# Sequence changes at the interface of a nanobody with human thioredoxin-like protein 4B

The starting design is a nanobody (VHH) modelled against a largely helical face of human thioredoxin-like protein 4B.

Target sequence: MSFLLPKLTSKKEVDQAIKSTAEKVLVLRFGRDEDPVCLQLDDILSKTSSDLSKMAAIYLVDVDQTAVYTQYFDISYIPSTVFFFNGQHMKVDYGSPDHTKFVGSFKTKQDFIDLIEVIYRGAMRGKLIVQSPIDPKNIPKYDLLYQDI

Starting binder sequence: EVQLVESGGGVVQPGRSLRLSCAASGFTLEEYLMHWVRQAPGKGLEWIGNIVEVWFIKYNPSLKSLVTISRDDSTNTLYLQMNSLRAEDTAIYYCARGRGRRGLHLRPGDFDSWGKGTLVTVSS

Predicted complex (target, then binder):
């Protein structure tokens, strides 16, 4: 199943995905294919991608080959998932200080589906930040190294 | 070996403009997060901005109207355009590579590579 999701292995490929994905939530999972938590997340992503195909485009990004993005988003933990819509970074308030990325795996497939629906609907209404529908107790905590300005 | 060499500093009158250059070697600029930072006499490091790509640039909000960051792919060179210079813009200006930790309050360890800086003195 994981090889069914497209993989991006360079800055230029990520740039192209951001520039060319229109009217859908671009989902960028930064990580490594063999990492145990990435495998958990990728299972959810691959199993939901068909049902979400009208609202989202999902890519696996090699964290080791995209240094500019891993530095910009302060990716110290994998997987880290970042969202764009029409070339703009979408922020999500998970009830934690970091609105720039989701770290780790989702508890359920439905949590991921619900998140994409909220991001999509908010983005279609012109929002650049939305409130997560996921129970805040299920949101991983981690040190934030990058301060979003 | 990664090297960053700033140039273009000097003495300039208030109200004038100046463009600084940062020549990079040992890596491709567009592959890494690049920053401009400055240090005024007797002060800490002040973050000016960073660049991911020409459509994806962030600036210190207090400097946003005064500065423009750009990059020339053919020469592997980063630029800082400064306009309407004031005495308080007197500082050593550095380009740096790495994460912009802690936003506006920077520590030297936040970056993995620095230039030696170029001095800009704004005086009449």
């Amino acid at each position: 199943m994981s090889f069914l999701l497209p993989k991006l292995t360079s800055k230029k490929e990520v740039d192209q995905a951001i520039k060319s994905t229109a009217e859908k939530v671009l989902v960028l999972r930064f990580g490594r294919d063999e990492d145990p938590v990435c495998l958990q997340l990728d299972d959810i992503l691959s199993k939901t991608s068909s049902d979400l195909s009208k609202m989202a485009a999902i890519y696996l990004v090699d964290v080791d080959q995209t240094a500019v993005y891993t530095q910009y988003f302060d990716i110290s933990y994998i997987p880290s998932t970042v969202f764009f819509f029409n070339g703009q970074h979408m922020k999500v308030d998970y009830g934690s200080p970091d609105h720039t990325k989701f770290v780790g795996s989702f508890k359920t497939k439905q949590d991921f589906i619900d998140l994409i629906e909220v991001i999509y609907r908010g983005a279609m209404r012109g929002k650049l930040i939305v409130q997560s529908p996921i129970d805040p107790k299920n949101i991983p905590k981690y040190d934030l190294l990058y301060q979003d300005i | 070996e990664v090297q960053l060499v700033e140039s273009g500093g000097g003495v300039v009158q208030p109200g004038r403009s100046l463009r600084l250059s940062c020549a990079a070697s040992g890596f491709t600029l567009e592959e890494y997060l690049m920053h401009w930072v400055r240090q005024a006499p007797g002060k800490g490091l002040e973050w000016i901005g960073n660049i991911v790509e020409v459509w994806f640039i962030k600036y210190n909000p207090s400097l946003k109207s005064l500065v423009t960051i750009s990059r020339d792919d053919s020469t592997n060179t980063l630029y800082l355009q400064m306009n309407s210079l004031r005495a308080e813009d007197t500082a050593i200006y550095y380009c740096a590579r790495g994460r912009g930790r802690r936003g506006l309050h920077l520590r030297p360890g936040d970056f993995d590579s620095w230039g030696k800086g170029t001095l800009v003195t704004v005086s009449s």

Numbering is sequential along each chain and follows no antibody scheme. Binder residues Leu33, Val52, Phe56 and Lys58 gather around target Tyr72, while binder Trp55 lies against target Asp15 and Lys19. Salt bridges join binder Glu30, Glu53 and Arg99 to target Lys12, Lys11 and Asp74, respectively. All structures and all effects of sequence changes are computed predictions, not measurements.

## W55F

Trp55, in the binder's CDR2, rests on target Asp15 and Lys19. Should the binder carry W55F, its predicted affinity falls sharply. No reliable pose emerges, so new contacts cannot be assigned. The starting interface may depend on the broad indole surface, and tryptophan stays.

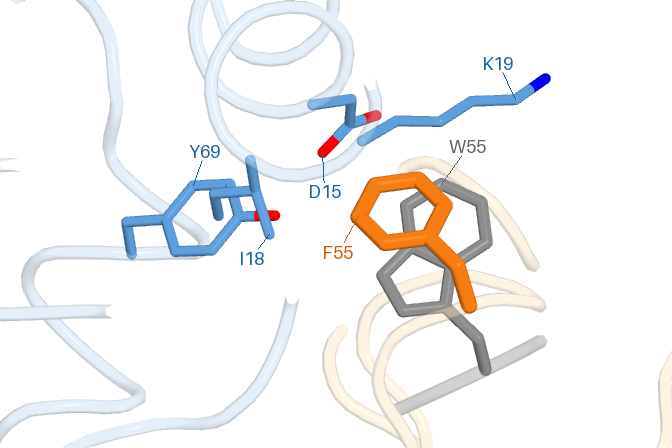
W55F, with the old side chain in gray, the new one in orange and target Asp15, Ile18, Lys19 and Tyr69 in blue. Throughout, dashed lines are the polar contacts of just the one model drawn; a bond that most other predictions lack is treated as absent in the text.

## R101L

Binder Arg101, in CDR3, has no lasting target contact. In the modelled complex, the R101L variant binds less favorably than the starting design. The leucine grazes target Asp74, and the binder loses hydrogen bonds to the backbone of target Val68 and Ile75. These indirect losses may outweigh bonds gained elsewhere, and the swap is dropped.

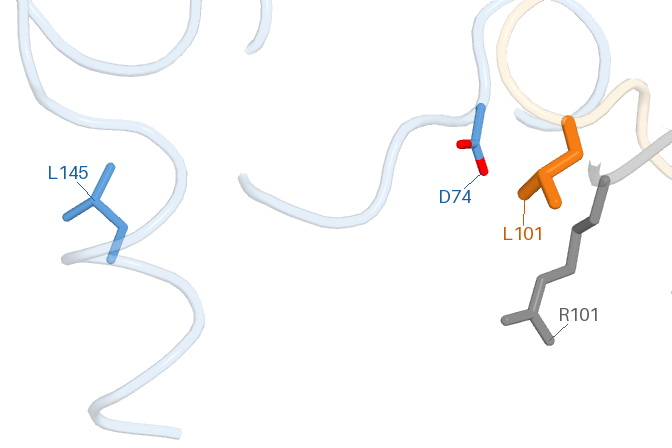
R101L with target Asp74 and Leu145.

## V52F

Binder Val52 sits among target Val68, Tyr69 and Tyr72. V52F is predicted to impair binding severely and is discarded. The binder cannot be placed with confidence, perhaps because a rigid aromatic ring crowds this site.

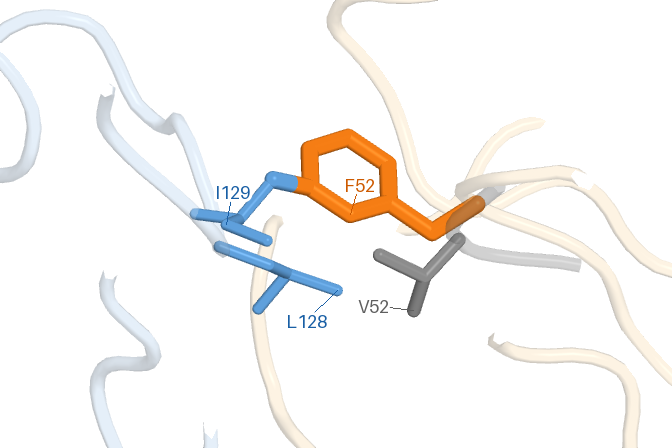
V52F with target Leu128 and Ile129, the old binder superimposed on the new pose.

## H105G

Binder His105, in CDR3, makes no persistent contact with the target. Grafting H105G onto the starting design improves its predicted grip, making this the best design so far. Glycine finds no steady partner either, so its contacts do not explain the gain, though added loop flexibility might.

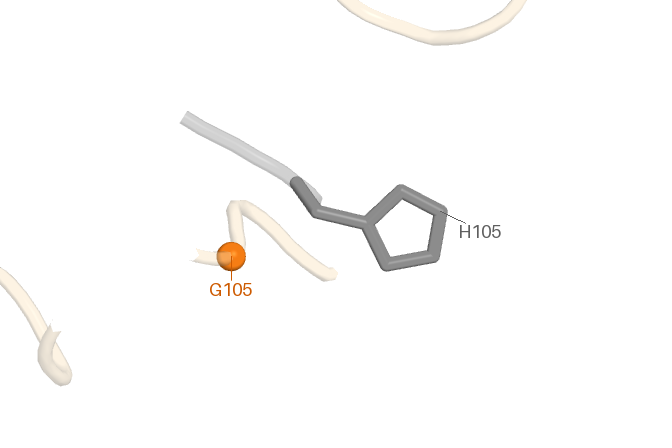
H105G, with no target residue near enough to draw.

## E31D

Binder Glu31, in CDR1, shares a backbone hydrogen bond with target Val68. Should the binder carry E31D, its affinity is expected to hold about steady. Aspartate keeps both the bond and the charge, suggesting that side-chain length matters little here. The swap is not kept.

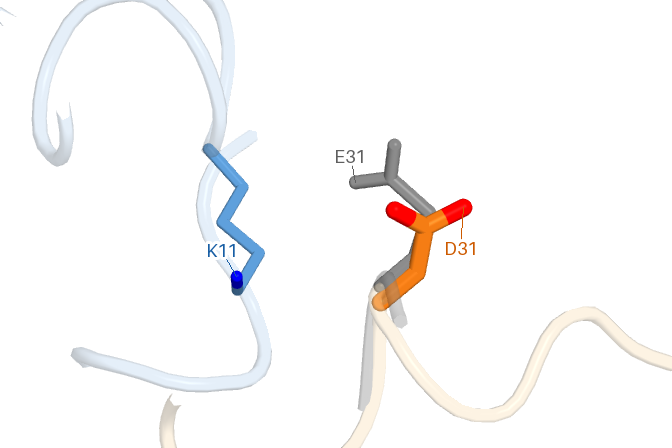
E31D with target Lys11.

## E31D, V52I, G98L and R102G

Binder Glu31 bonds to the backbone of target Val68, and binder Val52 meets target Val68, Tyr69 and Tyr72. In CDR3, Gly98 brushes target Gln71, while Arg102 now forms a salt bridge with target Asp74 and lies against target Tyr146. In the modelled complex, the combined variant binds far less favorably than the best design so far and is set aside. It has no dependable pose, and this design alone cannot separate the four swaps.

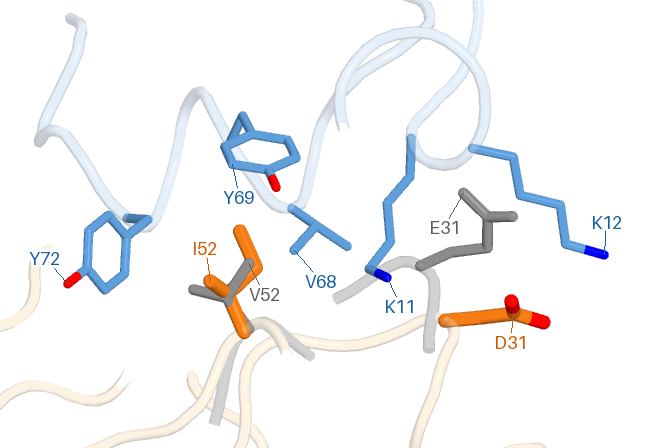
V52I and E31D with target Lys11, Lys12, Val68, Tyr69 and Tyr72.

## R102G

This design changes only binder Arg102, the partner of target Asp74 and Tyr146. R102G is predicted to impair binding greatly, so arginine stays. Glycine only skims target Thr70, Gln71 and Asp74, and the pose shifts, breaking CDR1 hydrogen bonds to target Val68 and Gln71. The arginine probably anchors this pose, and its removal could suffice to explain the preceding result.

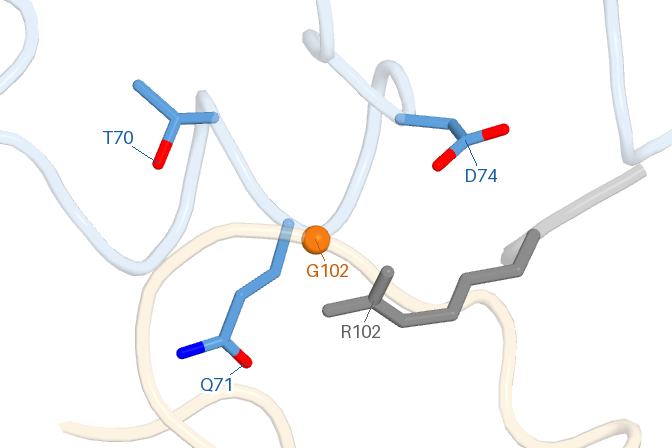
R102G with target Thr70, Gln71 and Asp74, the old binder superimposed on the new pose.

## F56L, G98E and L106G

Binder Phe56 contacts target Tyr69, Tyr72 and Phe84. Binder Gly98 scarcely reaches target Gln71, and binder Leu106 has no steady partner. Grafting the three swaps onto the best design so far improves its predicted grip, and all are carried forward.

Leu56 keeps the same aromatic neighbors, and Glu98 settles against target Gln71. The pose shifts, trading CDR1 hydrogen bonds to target Val68 and Gln71 for one to target Lys11. The new seating may underlie the gain, but no single swap can be credited.

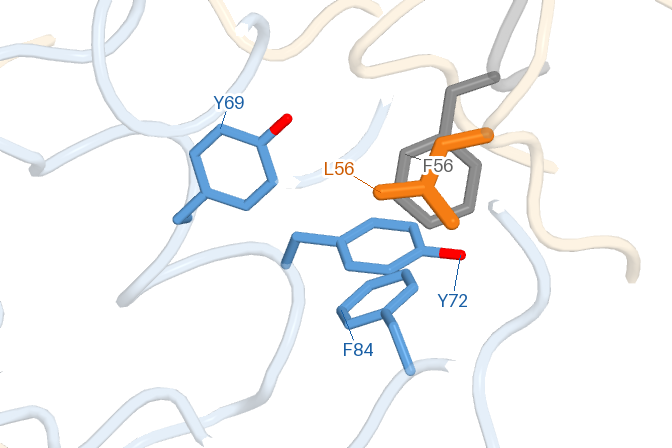
F56L with target Tyr69, Tyr72 and Phe84.

## L33F

Binder Leu33, in CDR1, lies against target Gln71 and Tyr72. Should the binder carry L33F, its predicted affinity drops steeply. No trustworthy pose remains, possibly because the ring is too bulky to fit against this helix. Leucine is retained.

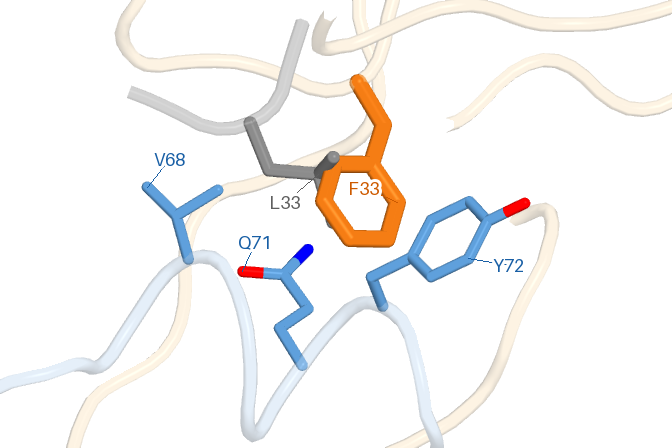
L33F with target Val68, Gln71 and Tyr72.

## E30D

Binder Glu30 makes a backbone hydrogen bond to target Lys11 and a salt bridge with target Lys12, but sits near the like charge of target Asp15. In the modelled complex, the E30D variant binds about as favorably as the best design so far, which stands. The shorter acid keeps both bonds and avoids Asp15, suggesting that this repulsion costs little.

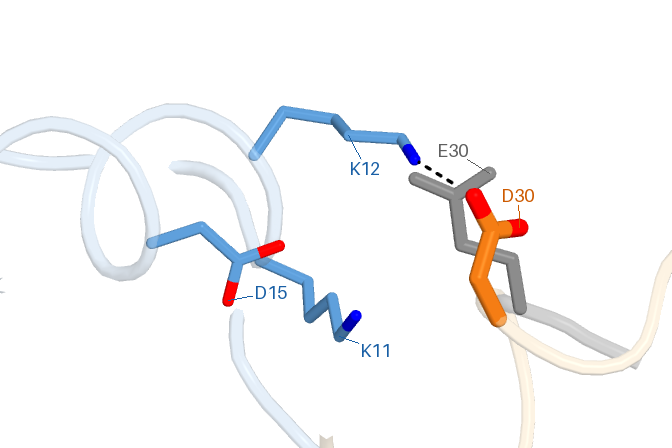
E30D with target Lys11, Lys12 and Asp15.

## E30D, L33I, V52L and G100V

Binder Glu30 engages target Lys11 and Lys12, while binder Leu33 and Val52 together cover target Val68, Tyr69, Gln71 and Tyr72. Binder Gly100 lightly touches target Ala67 and Gln71. Together, the swaps are predicted to improve binding, and all four are kept.

Asp30 loses the salt bridge, Ile33 and Val100 keep their predecessors' contacts, and Leu52 additionally reaches target Lys11. Binder Leu56 and Ile57 gain backbone hydrogen bonds to target Tyr72. A closer fit of CDR2 may explain the gain, though the individual contributions are unresolved.

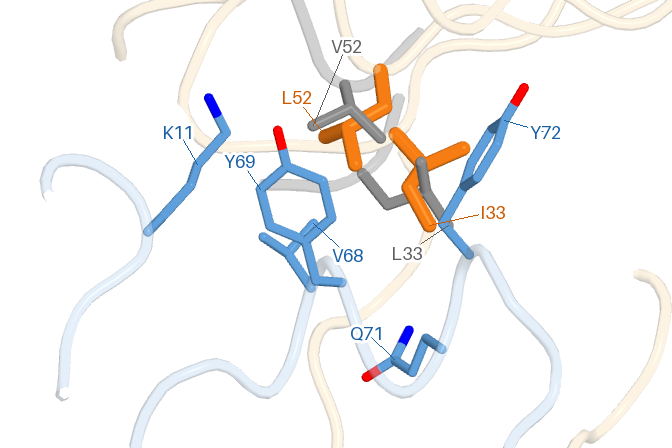
V52L and L33I with target Lys11, Val68, Tyr69, Gln71 and Tyr72.

## L52Y

Binder Leu52 nestles among target Lys11, Val68, Tyr69 and Tyr72. Grafting L52Y onto the best design so far loosens its predicted grip, so leucine stays. Tyrosine meets the same residues, but binder Asp30 and Ile57 lose their backbone hydrogen bonds to the target. As with phenylalanine at this position, the ring may be too large for close seating.

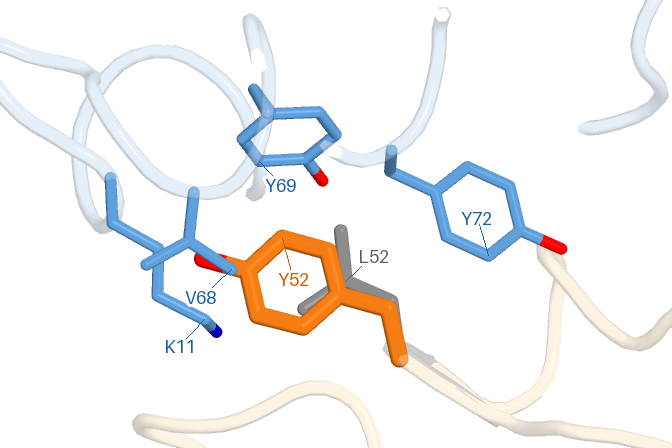
L52Y with target Lys11, Val68, Tyr69 and Tyr72.

## E53N

Binder Glu53 forms a salt bridge with target Lys11 but also presses against the negatively charged target Asp15. Should the binder carry E53N, its predicted affinity rises slightly, and the swap is carried forward. Asparagine hydrogen-bonds to target Asp15 and Tyr69. Replacing repulsion with these bonds seems to just outweigh the lost salt bridge.

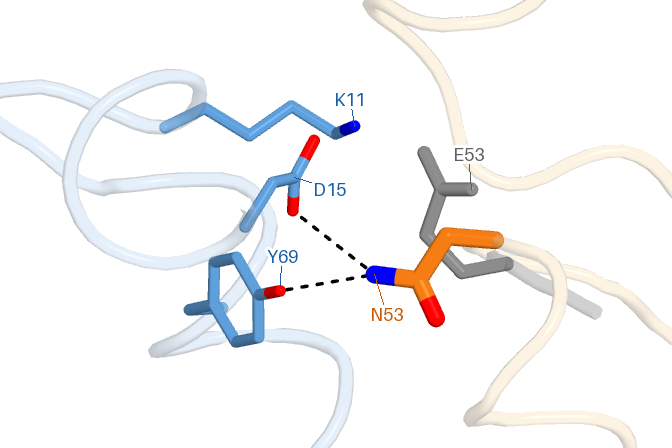
E53N with target Lys11, Asp15 and Tyr69.

## D30S, R99K and R102K

Binder Asp30 now holds target Lys11 by a salt bridge and a backbone hydrogen bond. Binder Arg99 bonds through its backbone to target Gln71, and binder Arg102 no longer has a steady partner. In the modelled complex, this variant binds about as favorably as the best design so far and is not adopted. Both backbone bonds survive and Lys102 stays free, which may explain the tolerance.

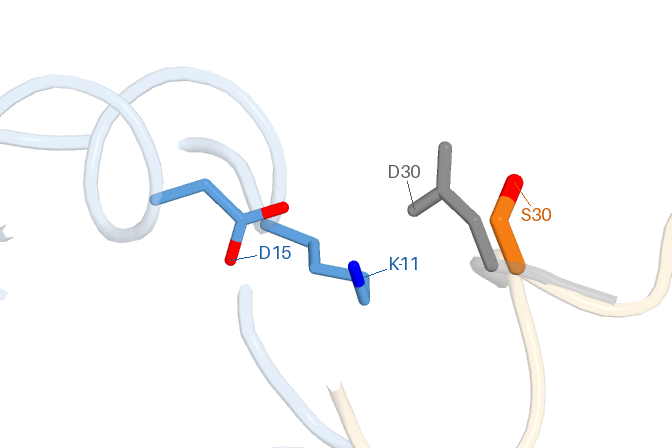
D30S with target Lys11 and Asp15.

## W55F

Binder Trp55 now spreads over target Asp15, Ile18, Lys19 and Gly87. Here W55F is predicted to make little difference to binding, and tryptophan stays. Phenylalanine keeps all these neighbors except Asp15, and binder Leu52 gains a backbone hydrogen bond to target Lys11. The contrast with the same swap in the starting design suggests that the remodelled interface relies less on the indole.

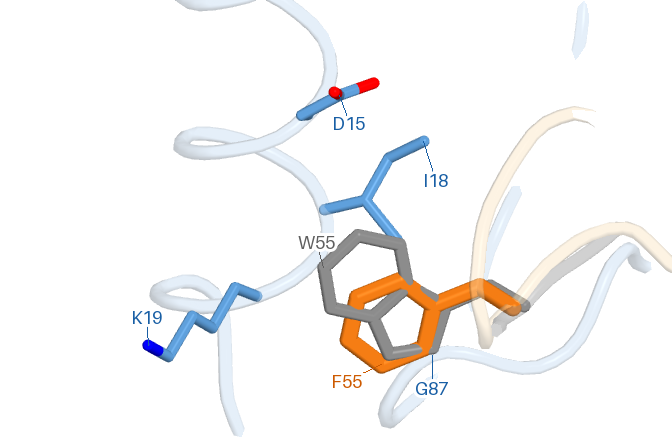
W55F with target Asp15, Ile18, Lys19 and Gly87.

## R107T

Binder Arg107, in CDR3, lacks a stable target contact. Grafting R107T onto the best design so far leaves its predicted grip essentially unchanged. Threonine is likewise unengaged, so the position probably contributes little. The swap is not kept.

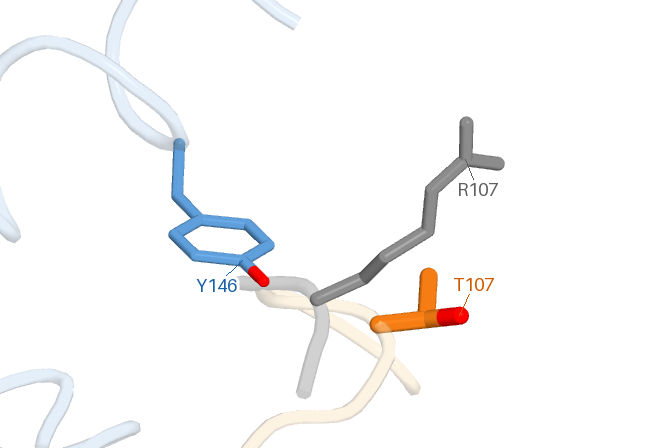
R107T with target Tyr146.

## D30S, W55F, K58N and G106P

Binder Asp30 pairs with target Lys11, and binder Trp55 covers the patch around target Ile18. Binder Lys58 bonds to the backbone of target Tyr72 and touches target Ile149, while binder Gly106 grazes target Asp74. Should the binder carry all four swaps, its affinity is expected to stay about level, and none is adopted.

Ser30 keeps the backbone bond, Phe55 covers most of the patch, Asn58 hydrogen-bonds to target Tyr72, and Pro106 remains marginal. The main contacts appear preserved, although opposing effects could also cancel.

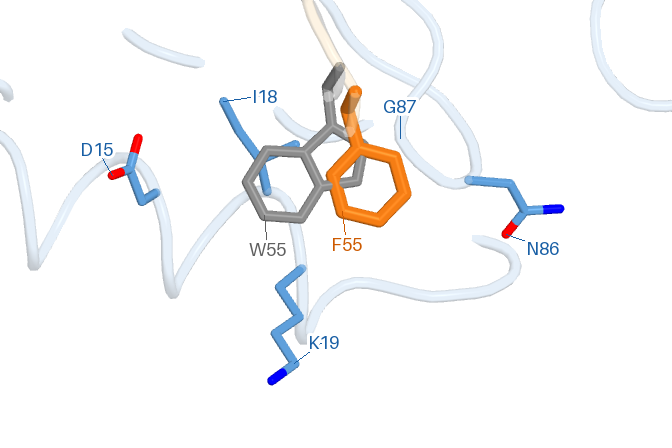
W55F with target Asp15, Ile18, Lys19, Asn86 and Gly87.

## W55L

Leucine replaces binder Trp55 over target Asp15, Ile18, Lys19 and Gly87. In the modelled complex, the W55L variant binds about as favorably as the best design so far, which is retained. Leucine only brushes the last three of these residues, while binder Arg107 gains hydrogen bonds to target Thr70 and Gln71. An aromatic ring seems dispensable in this setting, perhaps because other contacts compensate.

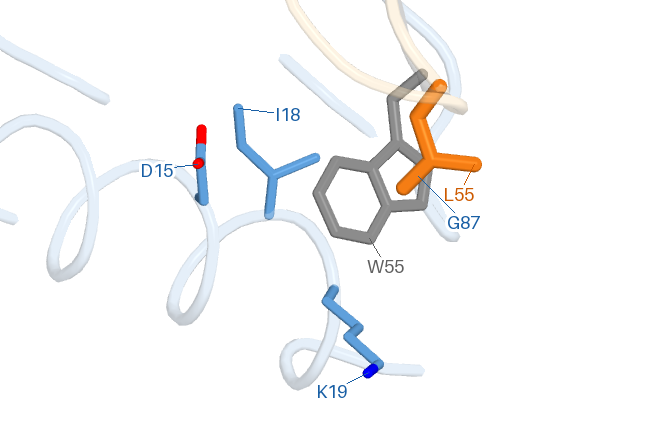
W55L with target Asp15, Ile18, Lys19 and Gly87.

## The resulting design and what the predictions favor

The best design overall carries E30D, L33I, V52L, E53N, F56L, G98E, G100V, H105G and L106G. It is predicted to bind far better than the starting design, with a confidently modelled interface.

Final binder sequence: EVQLVESGGGVVQPGRSLRLSCAASGFTLDEYIMHWVRQAPGKGLEWIGNILNVWLIKYNPSLKSLVTISRDDSTNTLYLQMNSLRAEDTAIYYCARERVRRGLGGRPGDFDSWGKGTLVTVSS

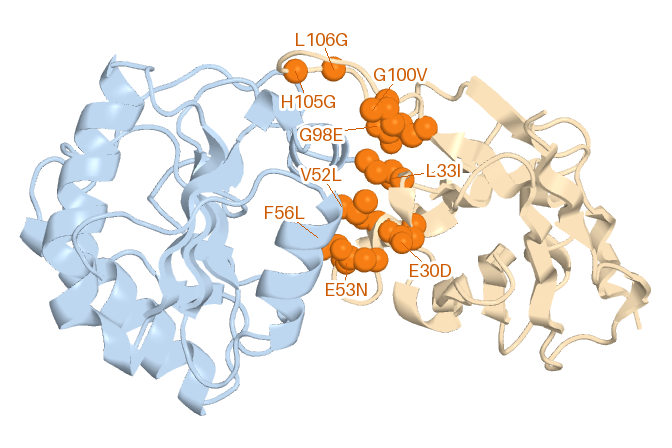
The whole final complex, with the target in pale blue, the binder in pale orange and side chains that differ from the start as orange spheres.

The predictions favor a binder centered on the target helix bearing Val68, Tyr69, Gln71 and Tyr72. Medium-sized aliphatic side chains suit this surface, with isoleucine at binder position 33 and leucine at 52 and 56, although each arrives alongside other swaps. Around them, the binder's backbone makes hydrogen bonds from position 30 to target Lys11, from 56 and 57 to target Tyr72, from 99 and 101 to target Gln71, and from 105 to target Ile75. Glycine is favored over histidine at binder position 105, and a neutral amide is slightly favored over an acid at 53, beside target Asp15.

The predictions disfavor the aromatic replacements at binder positions 33 and 52 and, in the starting design, leucine at 101. Binder positions 30, 31 and 107 tolerate the small polar or acidic residues tried. Other needs depend on context: binder Arg102 is best preserved while it pairs with target Asp74, and binder position 55 accepts smaller hydrophobic side chains only in the remodelled interface.